Q: What is the target, and where does the binder sit?

A: The target is the cell division protein ZapA from Alphaproteobacteria. The binder, a nanobody, sits on a mostly helical surface where hydrophobic side chains lie among charged ones, with a loop alongside. The structures and outcomes here are all computed rather than measured, so every effect on binding is a prediction.

Q: Here are the sequences, each numbered sequentially, without an antibody numbering scheme.

Target: MAEVKIMVGGRQYAVHCRDGEEARLHQLAGMMSDRVNQVKTGSPGLTEVRQLLFAGLLLADTLSDKALEAPAPAAPAEPAAPPPPVDDPDTLAALAKLAERIEALGDSLAAQLSNA

Starting nanobody: EVQLVESGGGLVQPGGSLTLSCAASGFTLSRYAMAWYRQAPGKKRELVAGISSLGRTRYMDSVKGRFTISRDNAKNSVYLQMNSLRAEDTAVYYCAKLLLLYIDKEEYINWGQGTLVTVSS

A model of the two together, with the target as the first chain:
Amino acid sequence: MAEVKIMVGGRQYAVHCRDGEEARLHQLAGMMSDRVNQVKTGSPGLTEVRQLLFAGLLLADTLSDKALEAPAPAAPAEPAAPPPPVDDPDTLAALAKLAERIEALGDSLAAQLSNA
Amino acid sequence: EVQLVESGGGLVQPGGSLTLSCAASGFTLSRYAMAWYRQAPGKKRELVAGISSLGRTRYMDSVKGRFTISRDNAKNSVYLQMNSLRAEDTAVYYCAKLLLLYIDKEEYINWGQGTLVTVSS
């Protein structure tokens, strides 16, 4: 299928998608949709374009804050699918590996801060 | 529906202290930047203190060292501890929900009703 319809903030968007990547695209759309819904809360007069712009700014602000806590946002290609898949043993193993990496990054950040 | 309810305002002598509280509902407090603004008679509303969703704070210069903004996400509440109050701190204080600390256009801000703080000898 060359086209997938994703839902972001209650609107449908058509996106060309490589076969087999549809689930990943829906996952990314869910992350976007969550931020659009956050922007819409209490702000009913925003246009579609502004909703998407501010959702992007929320994501960028989060990335900036995480960069201050961790020095290497080097792998954003891993979808940080914030709704973790439940009841998935592979997710539990991935969380353990992520915890190890966070500890290593913390050590690297401490070394960087001592050089300031 | 976003609702913000301020309390804790009142009359206080110069040098005194007050704690303002803001009870929030209709949204997940922990996901938003929050702020306190104030408006003195005849003046524009101005930012007093802001706090990001992760706890970064900002203060206007005249209140640094005297005021402290904090949040308690478990209680859906935001606080402003005001110490060493001065006559120029007299204003209506408003709790505000922001999209981001850096976006300060009134169209994107949700306001509470305000609580009056009067500093007078």

How do they meet?

A: In the nanobody's CDR1, R31 and Y32 gather around the target's Q38. In CDR2, R56 pairs with the target's D61 and D65. CDR3 sets L99, L100, I103 and Y108 against the target's hydrophobic patch around F54. Each variant is made from the best design so far, the incumbent, and compared with it.

Q: What does K105D do in CDR3?

A: It is predicted to boost binding. The lysine has no stable partner, whereas aspartate forms a salt bridge with the target's R50, so complementary charge is the likely reason. The binder's L99 also gains contact with the target's L58, and its Y108 settles against R50. This variant becomes the incumbent.

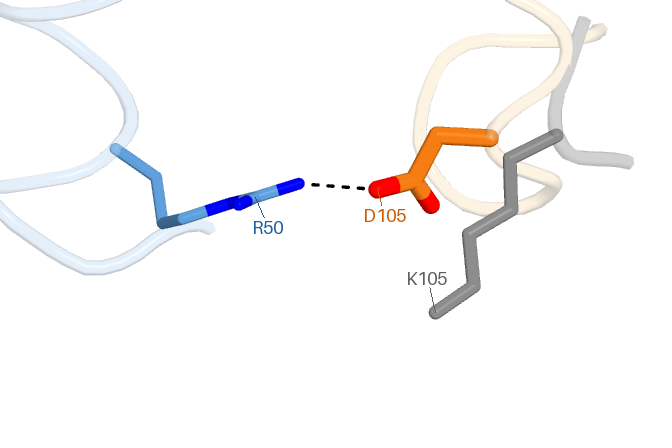
K105D beside the target's R50, with the old side chain gray, the new one orange and target residues blue. Only one of the repeated predictions is pictured each time, with dashes for its possible hydrogen bonds; the text counts only contacts that most of the models share.

Q: And Y108P, further along that loop?

A: It ranks far lower. The tyrosine rests against the target's L46, R50 and F54 and hydrogen-bonds to R50. With proline, the nanobody cannot be placed reliably. Proline probably covers too little of that surface, and its constrained backbone may distort the loop.

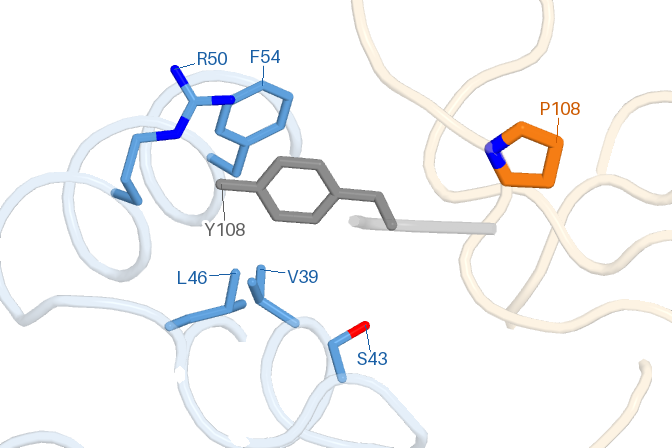
Y108P overlaid on the earlier pose, with the target's L46, R50 and F54.

Q: How does L100S fare, also in CDR3?

A: Predicted affinity falls. Leucine lies against the target's L57, L58 and D61, while serine only grazes D61. A short polar side chain seems a poor cover for those leucines.

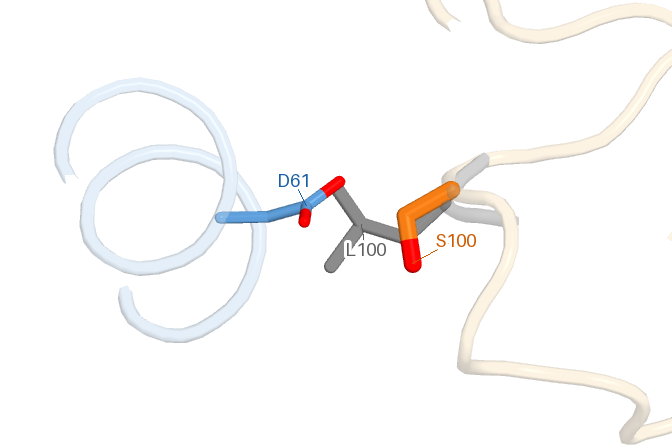
L100S near the target's D61, with the old binder overlaid on the new pose.

Q: What about shortening a CDR3 side chain with I103V?

A: The ranking is essentially unchanged. Both residues contact the target's F54, so isoleucine's extra carbon appears to add little. The incumbent keeps I103.

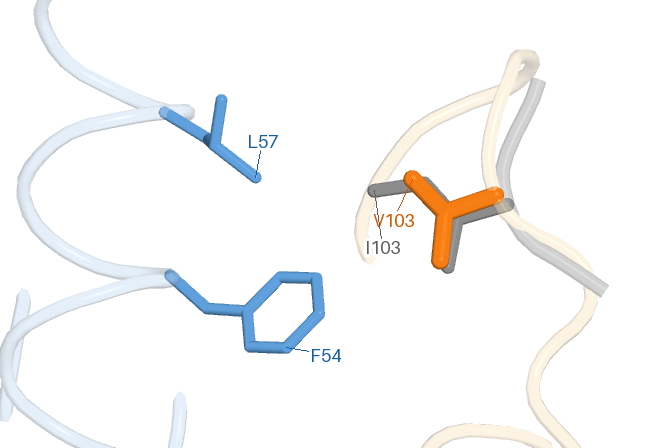
I103V beside the target's F54 and L57.

Q: What happens with Y32P in CDR1?

A: The calculation strongly disfavors it. Tyrosine leans on the target's Q38 and hydrogen-bonds to its backbone, and the proline variant yields no dependable binding geometry. Proline cannot donate that hydrogen bond and may also reshape CDR1.

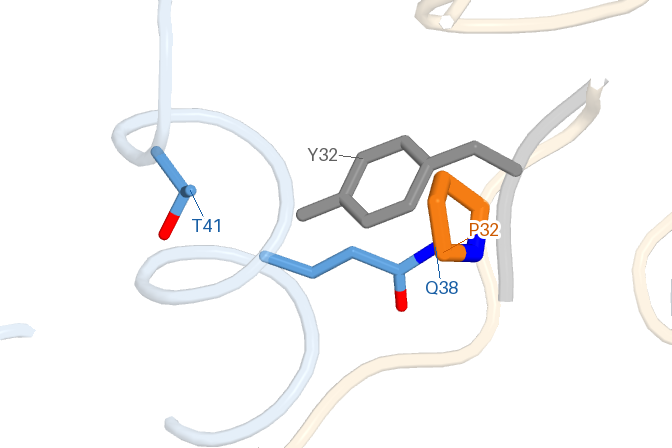
Y32P with the target's Q38 and T41.

Q: Suppose CDR3 takes D105E/Y108F together?

A: The pair ranks about level with the incumbent and is not kept. Glutamate preserves the salt bridge to the target's R50. Phenylalanine gives up tyrosine's contacts with R50, but still meets the target's L46 and F54 and adds V39, G42 and S43.

Elsewhere, the binder's S52 gains a hydrogen bond to the target's D65, and its E107 rests against the target's S43. The binder's Y32, K97 and N110 lose their hydrogen bonds to the target's backbone. These gains and losses may cancel.

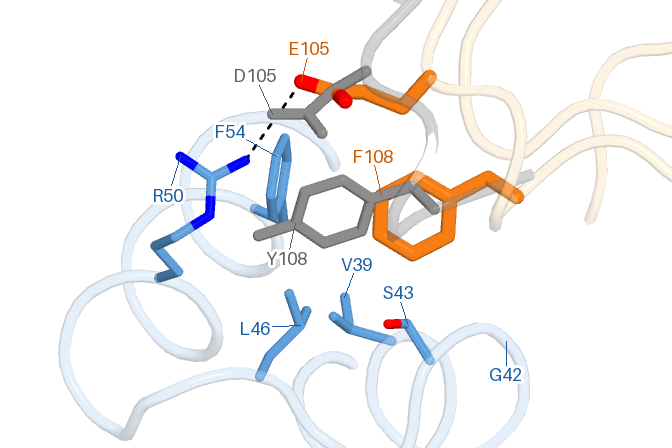
D105E/Y108F among the target's V39, G42, S43, L46, R50 and F54.

Q: And Y32N/E107H, spanning CDR1 and CDR3?

A: This variant is predicted to bind worse. In the incumbent, Y32 holds the target's Q38, while E107 forms a salt bridge with the target's R50, touches L46 and hydrogen-bonds through its backbone to S43. The variant's placement is uncertain. Losing either the aromatic ring or the negative charge could be responsible.

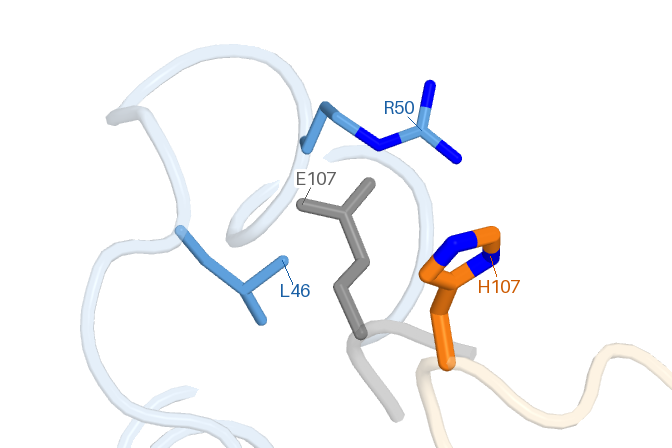
E107H near the target's L46 and R50.

Q: What does R31S do in CDR1?

A: It ranks lower. Arginine forms a salt bridge with the target's D34 and both lies against and hydrogen-bonds to Q38, whereas serine merely brushes Q38. Those contacts apparently outweigh any repulsion between arginine and the target's nearby R35.

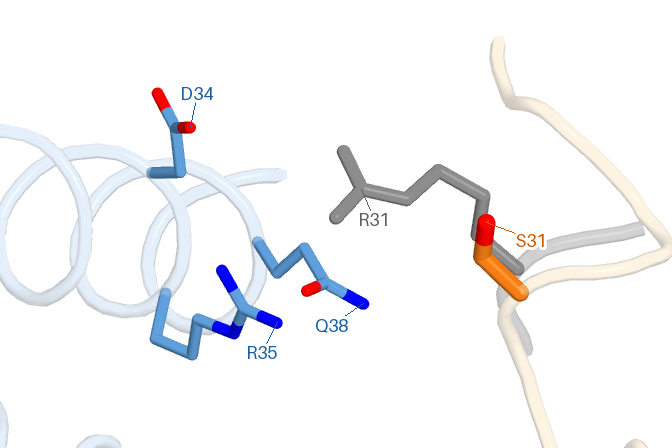
R31S with the target's D34, R35 and Q38.

Q: How about D105T/Y108R in CDR3?

A: Predicted affinity falls sharply. No trustworthy pose emerges, so the new contacts are unknown. Threonine removes the charge that pairs with the target's R50, and arginine brings a positive charge to where tyrosine meets R50, L46 and F54. Both changes are plausible liabilities, but their effects cannot be separated.

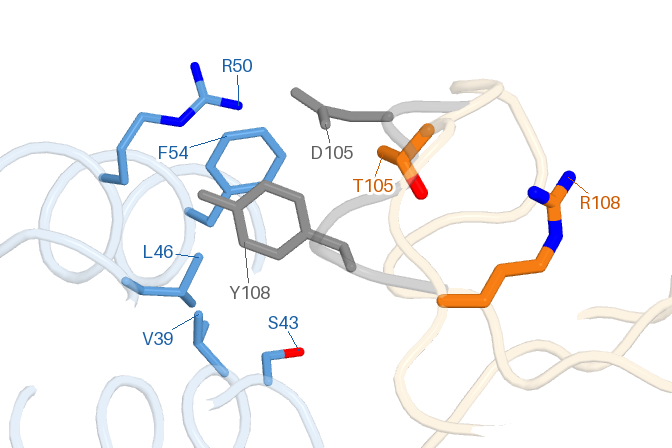
D105T/Y108R overlaid on the earlier pose, with the target's L46, R50 and F54.

Q: What about L54R in CDR2?

A: The calculation favors it. Leucine simply rests against the target's D65. Arginine keeps that contact and adds salt bridges to D65 and E69, so a positive side chain seems to suit this acidic stretch better. The incumbent now carries L54R/K105D.

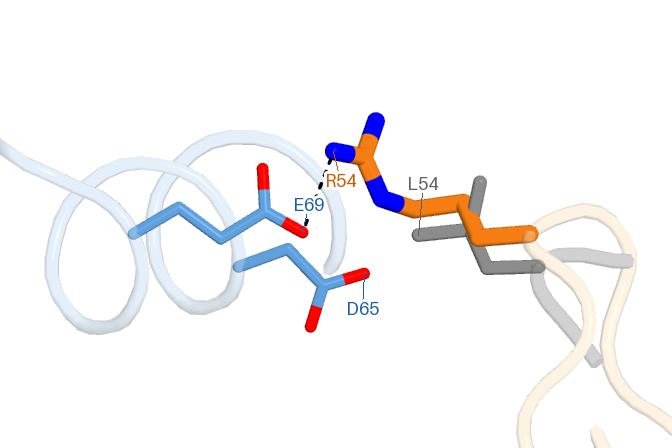
L54R beside the target's D65 and E69.

Q: And I103K, back in CDR3?

A: It is predicted to bind far worse. Isoleucine sits against the target's F54, and with lysine the complex has no reliable arrangement. The likely cost is putting a charge on a hydrophobic surface, where it would lose contact with water.

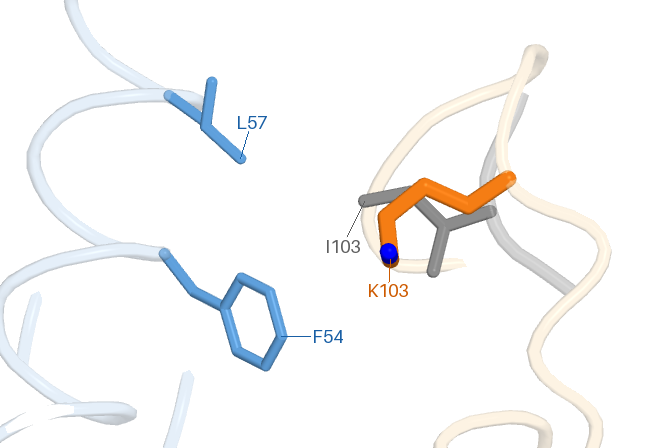
I103K with the target's F54 and L57.

Q: What does R31S do in the present incumbent?

A: Again it is predicted to diminish binding. Serine keeps a backbone hydrogen bond to the target's Q38, but arginine's side-chain contacts with Q38 and D34 are gone. The preference for arginine holds with or without the CDR2 change.

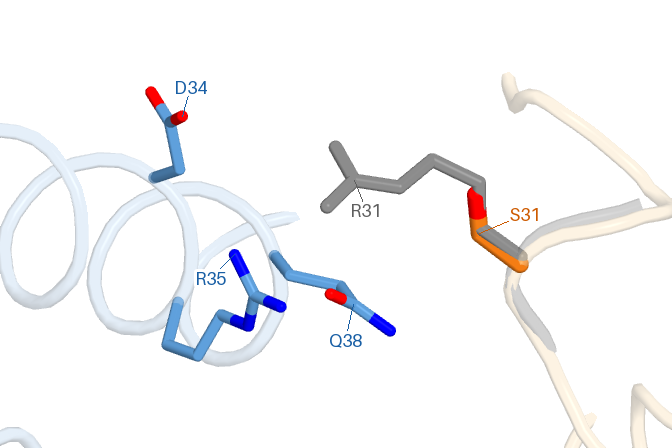
R31S near the target's D34, R35 and Q38.

Q: How does L100V compare?

A: It ranks below the incumbent. Valine only skims the target's L58 and D61, while leucine sits snugly against both and reaches L57. Together with the serine result, this suggests that the position needs length as well as hydrophobic character.

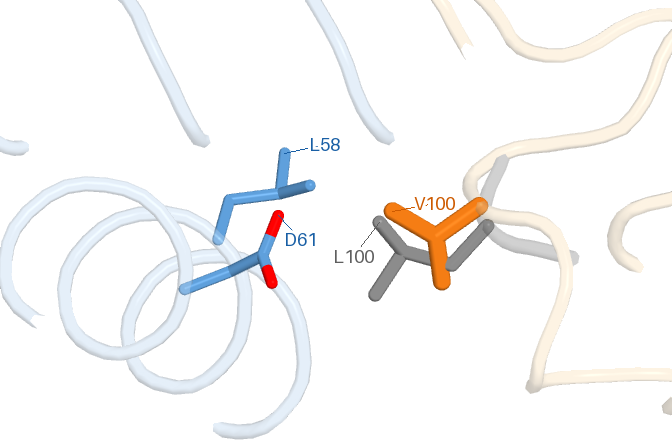
L100V near the target's L58 and D61, with the old binder overlaid on the new pose.

Q: What if R31D reverses the charge in CDR1?

A: Predicted affinity falls. Aspartate might be expected to pair with the target's R35, but no such bridge appears. Only the backbone hydrogen bond to Q38 remains, and the target's D34 loses its positive partner.

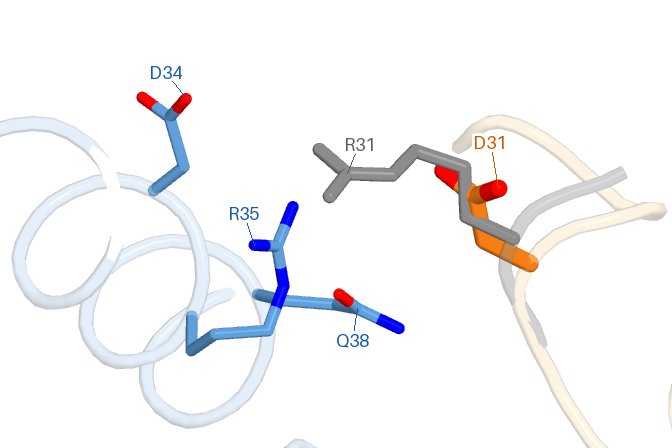
R31D with the target's D34, R35 and Q38.

Q: And I103L?

A: Predicted binding holds about steady, and I103 stays. Leucine makes only glancing contact with the target's F54 and L57, in place of isoleucine's firmer contact with F54. Given the valine and lysine results, being nonpolar seems to matter more here than exact shape.

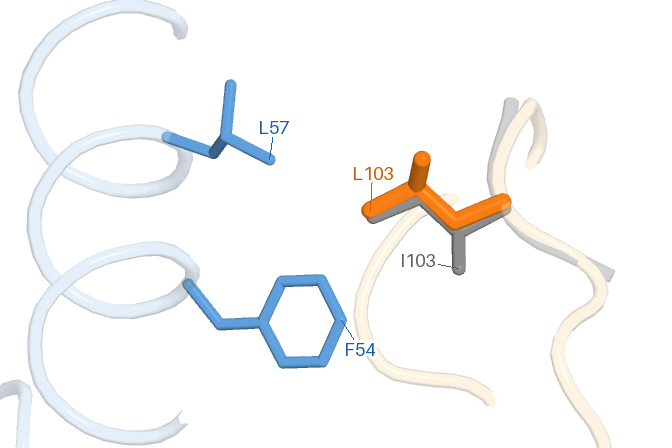
I103L beside the target's F54 and L57.

Q: What about aromatic residues in CDR1 and CDR3, with R31Y/D105W?

A: That variant ranks far lower. It removes the charges that pair with the target's D34 and R50, and it cannot be positioned with confidence. The lost salt bridges or the added bulk could explain this, and neither change can be singled out.

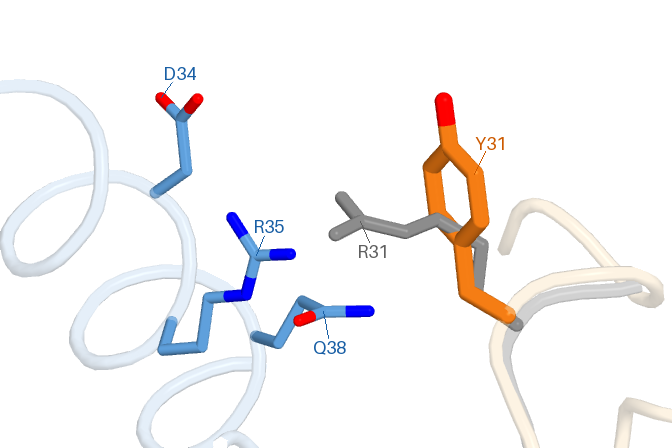
R31Y near the target's D34, R35 and Q38.

Q: And removing the side chain altogether, with R31G?

A: The calculation disfavors it. Glycine retains just the backbone hydrogen bond to the target's Q38. As with serine and aspartate, that bond appears unable to replace arginine's reach to D34 and its side-chain hold on Q38.

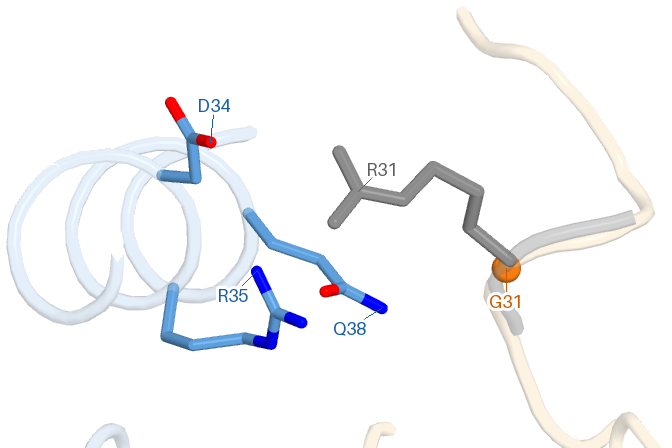
R31G with the target's D34, R35 and Q38.

Q: How does G26Y/R54Y fare, across CDR1 and CDR2?

A: It is predicted to bind worse. G26 lightly touches the target's T41, while Y26 finds no lasting partner, although the binder's Y32 gains contact with T41. Y54 lies against the target's T62 and D65 and hydrogen-bonds to T62, but the salt bridges to D65 and E69 disappear. The lost charge may matter, though replacing a flexible glycine could also carry a cost.

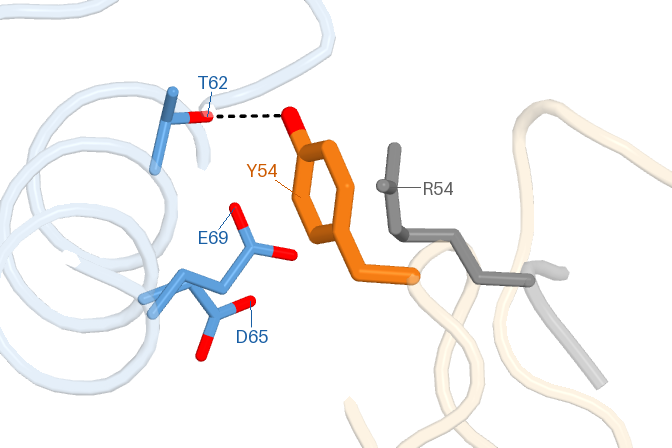
R54Y beside the target's T62, D65 and E69.

Q: What about R54K/Y108L, in CDR2 and CDR3?

A: Predicted affinity rises sharply, and this variant becomes the incumbent. Lysine stays positive but loses arginine's bridges to the target's D65 and E69, making no persistent contact. Leucine keeps tyrosine's contacts with the target's L46 and F54 but leaves R50, which the binder's E107 now lies against.

Leucine may fit the hydrophobic patch better while making room for E107. Still, the contacts do not readily explain so large a gain, and neither change can be credited alone.

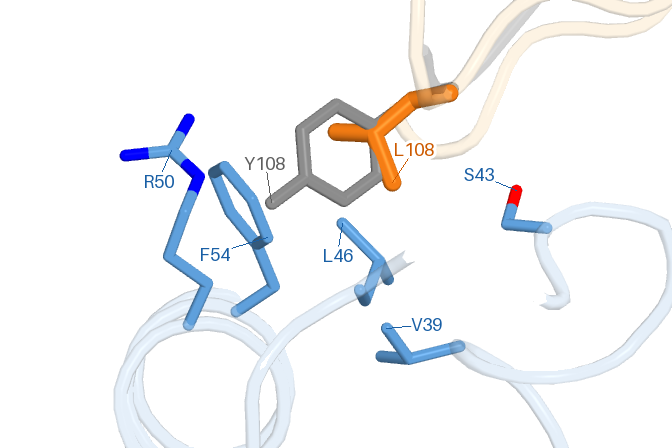
Y108L among the target's V39, S43, L46, R50 and F54.

Q: Which design is best overall?

A: The one carrying L54K/K105D/Y108L relative to the start. It ranks far higher than the starting nanobody, and its interface is predicted with confidence.

Its sequence: EVQLVESGGGLVQPGGSLTLSCAASGFTLSRYAMAWYRQAPGKKRELVAGISSKGRTRYMDSVKGRFTISRDNAKNSVYLQMNSLRAEDTAVYYCAKLLLLYIDDEELINWGQGTLVTVSS

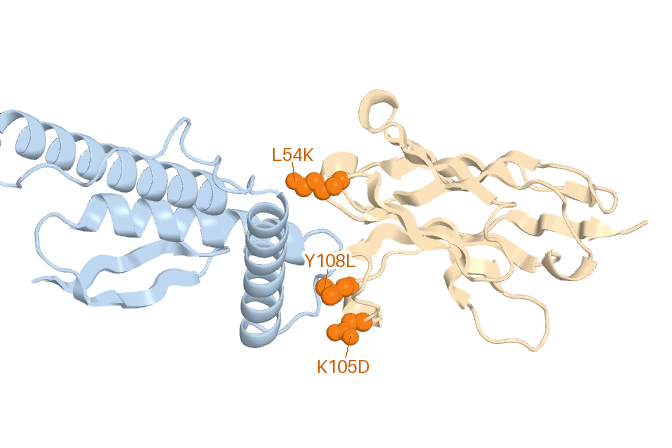
The whole final complex, with the target pale blue, the binder pale orange and side chains that differ from the start as orange spheres.

Q: So what does this target want from a binder?

A: The predictions favor a hydrophobic CDR3 center with complementary charges around it. The binder's L99, L100, I103 and L108 cover the target's V39, L46, F54 and L58. Position 100 prefers leucine to shorter residues, while 103 accepts isoleucine, valine or leucine. Position 108 suits a sizable hydrophobic side chain, which need not be aromatic.

Around that center, the calculation favors acidic residues facing the target's R50, supplied by the binder's D105 and E107, with the clearer evidence at 105. In CDR1 it favors arginine at 31 and tyrosine at 32, facing the target's D34 and Q38. The highest-ranked designs are positive at binder position 54, although a salt bridge there is not required. The binder's R56 and Y102 meet the target's D65 and D61, and its K97 and N110 hydrogen-bond to the target's loop backbone, but these positions, like 99, are untested.

The predictions argue against proline at binder positions 32 and 108, shorter side chains at 31 and 100, lysine at 103, and giving up the negative charges beside the target's R50.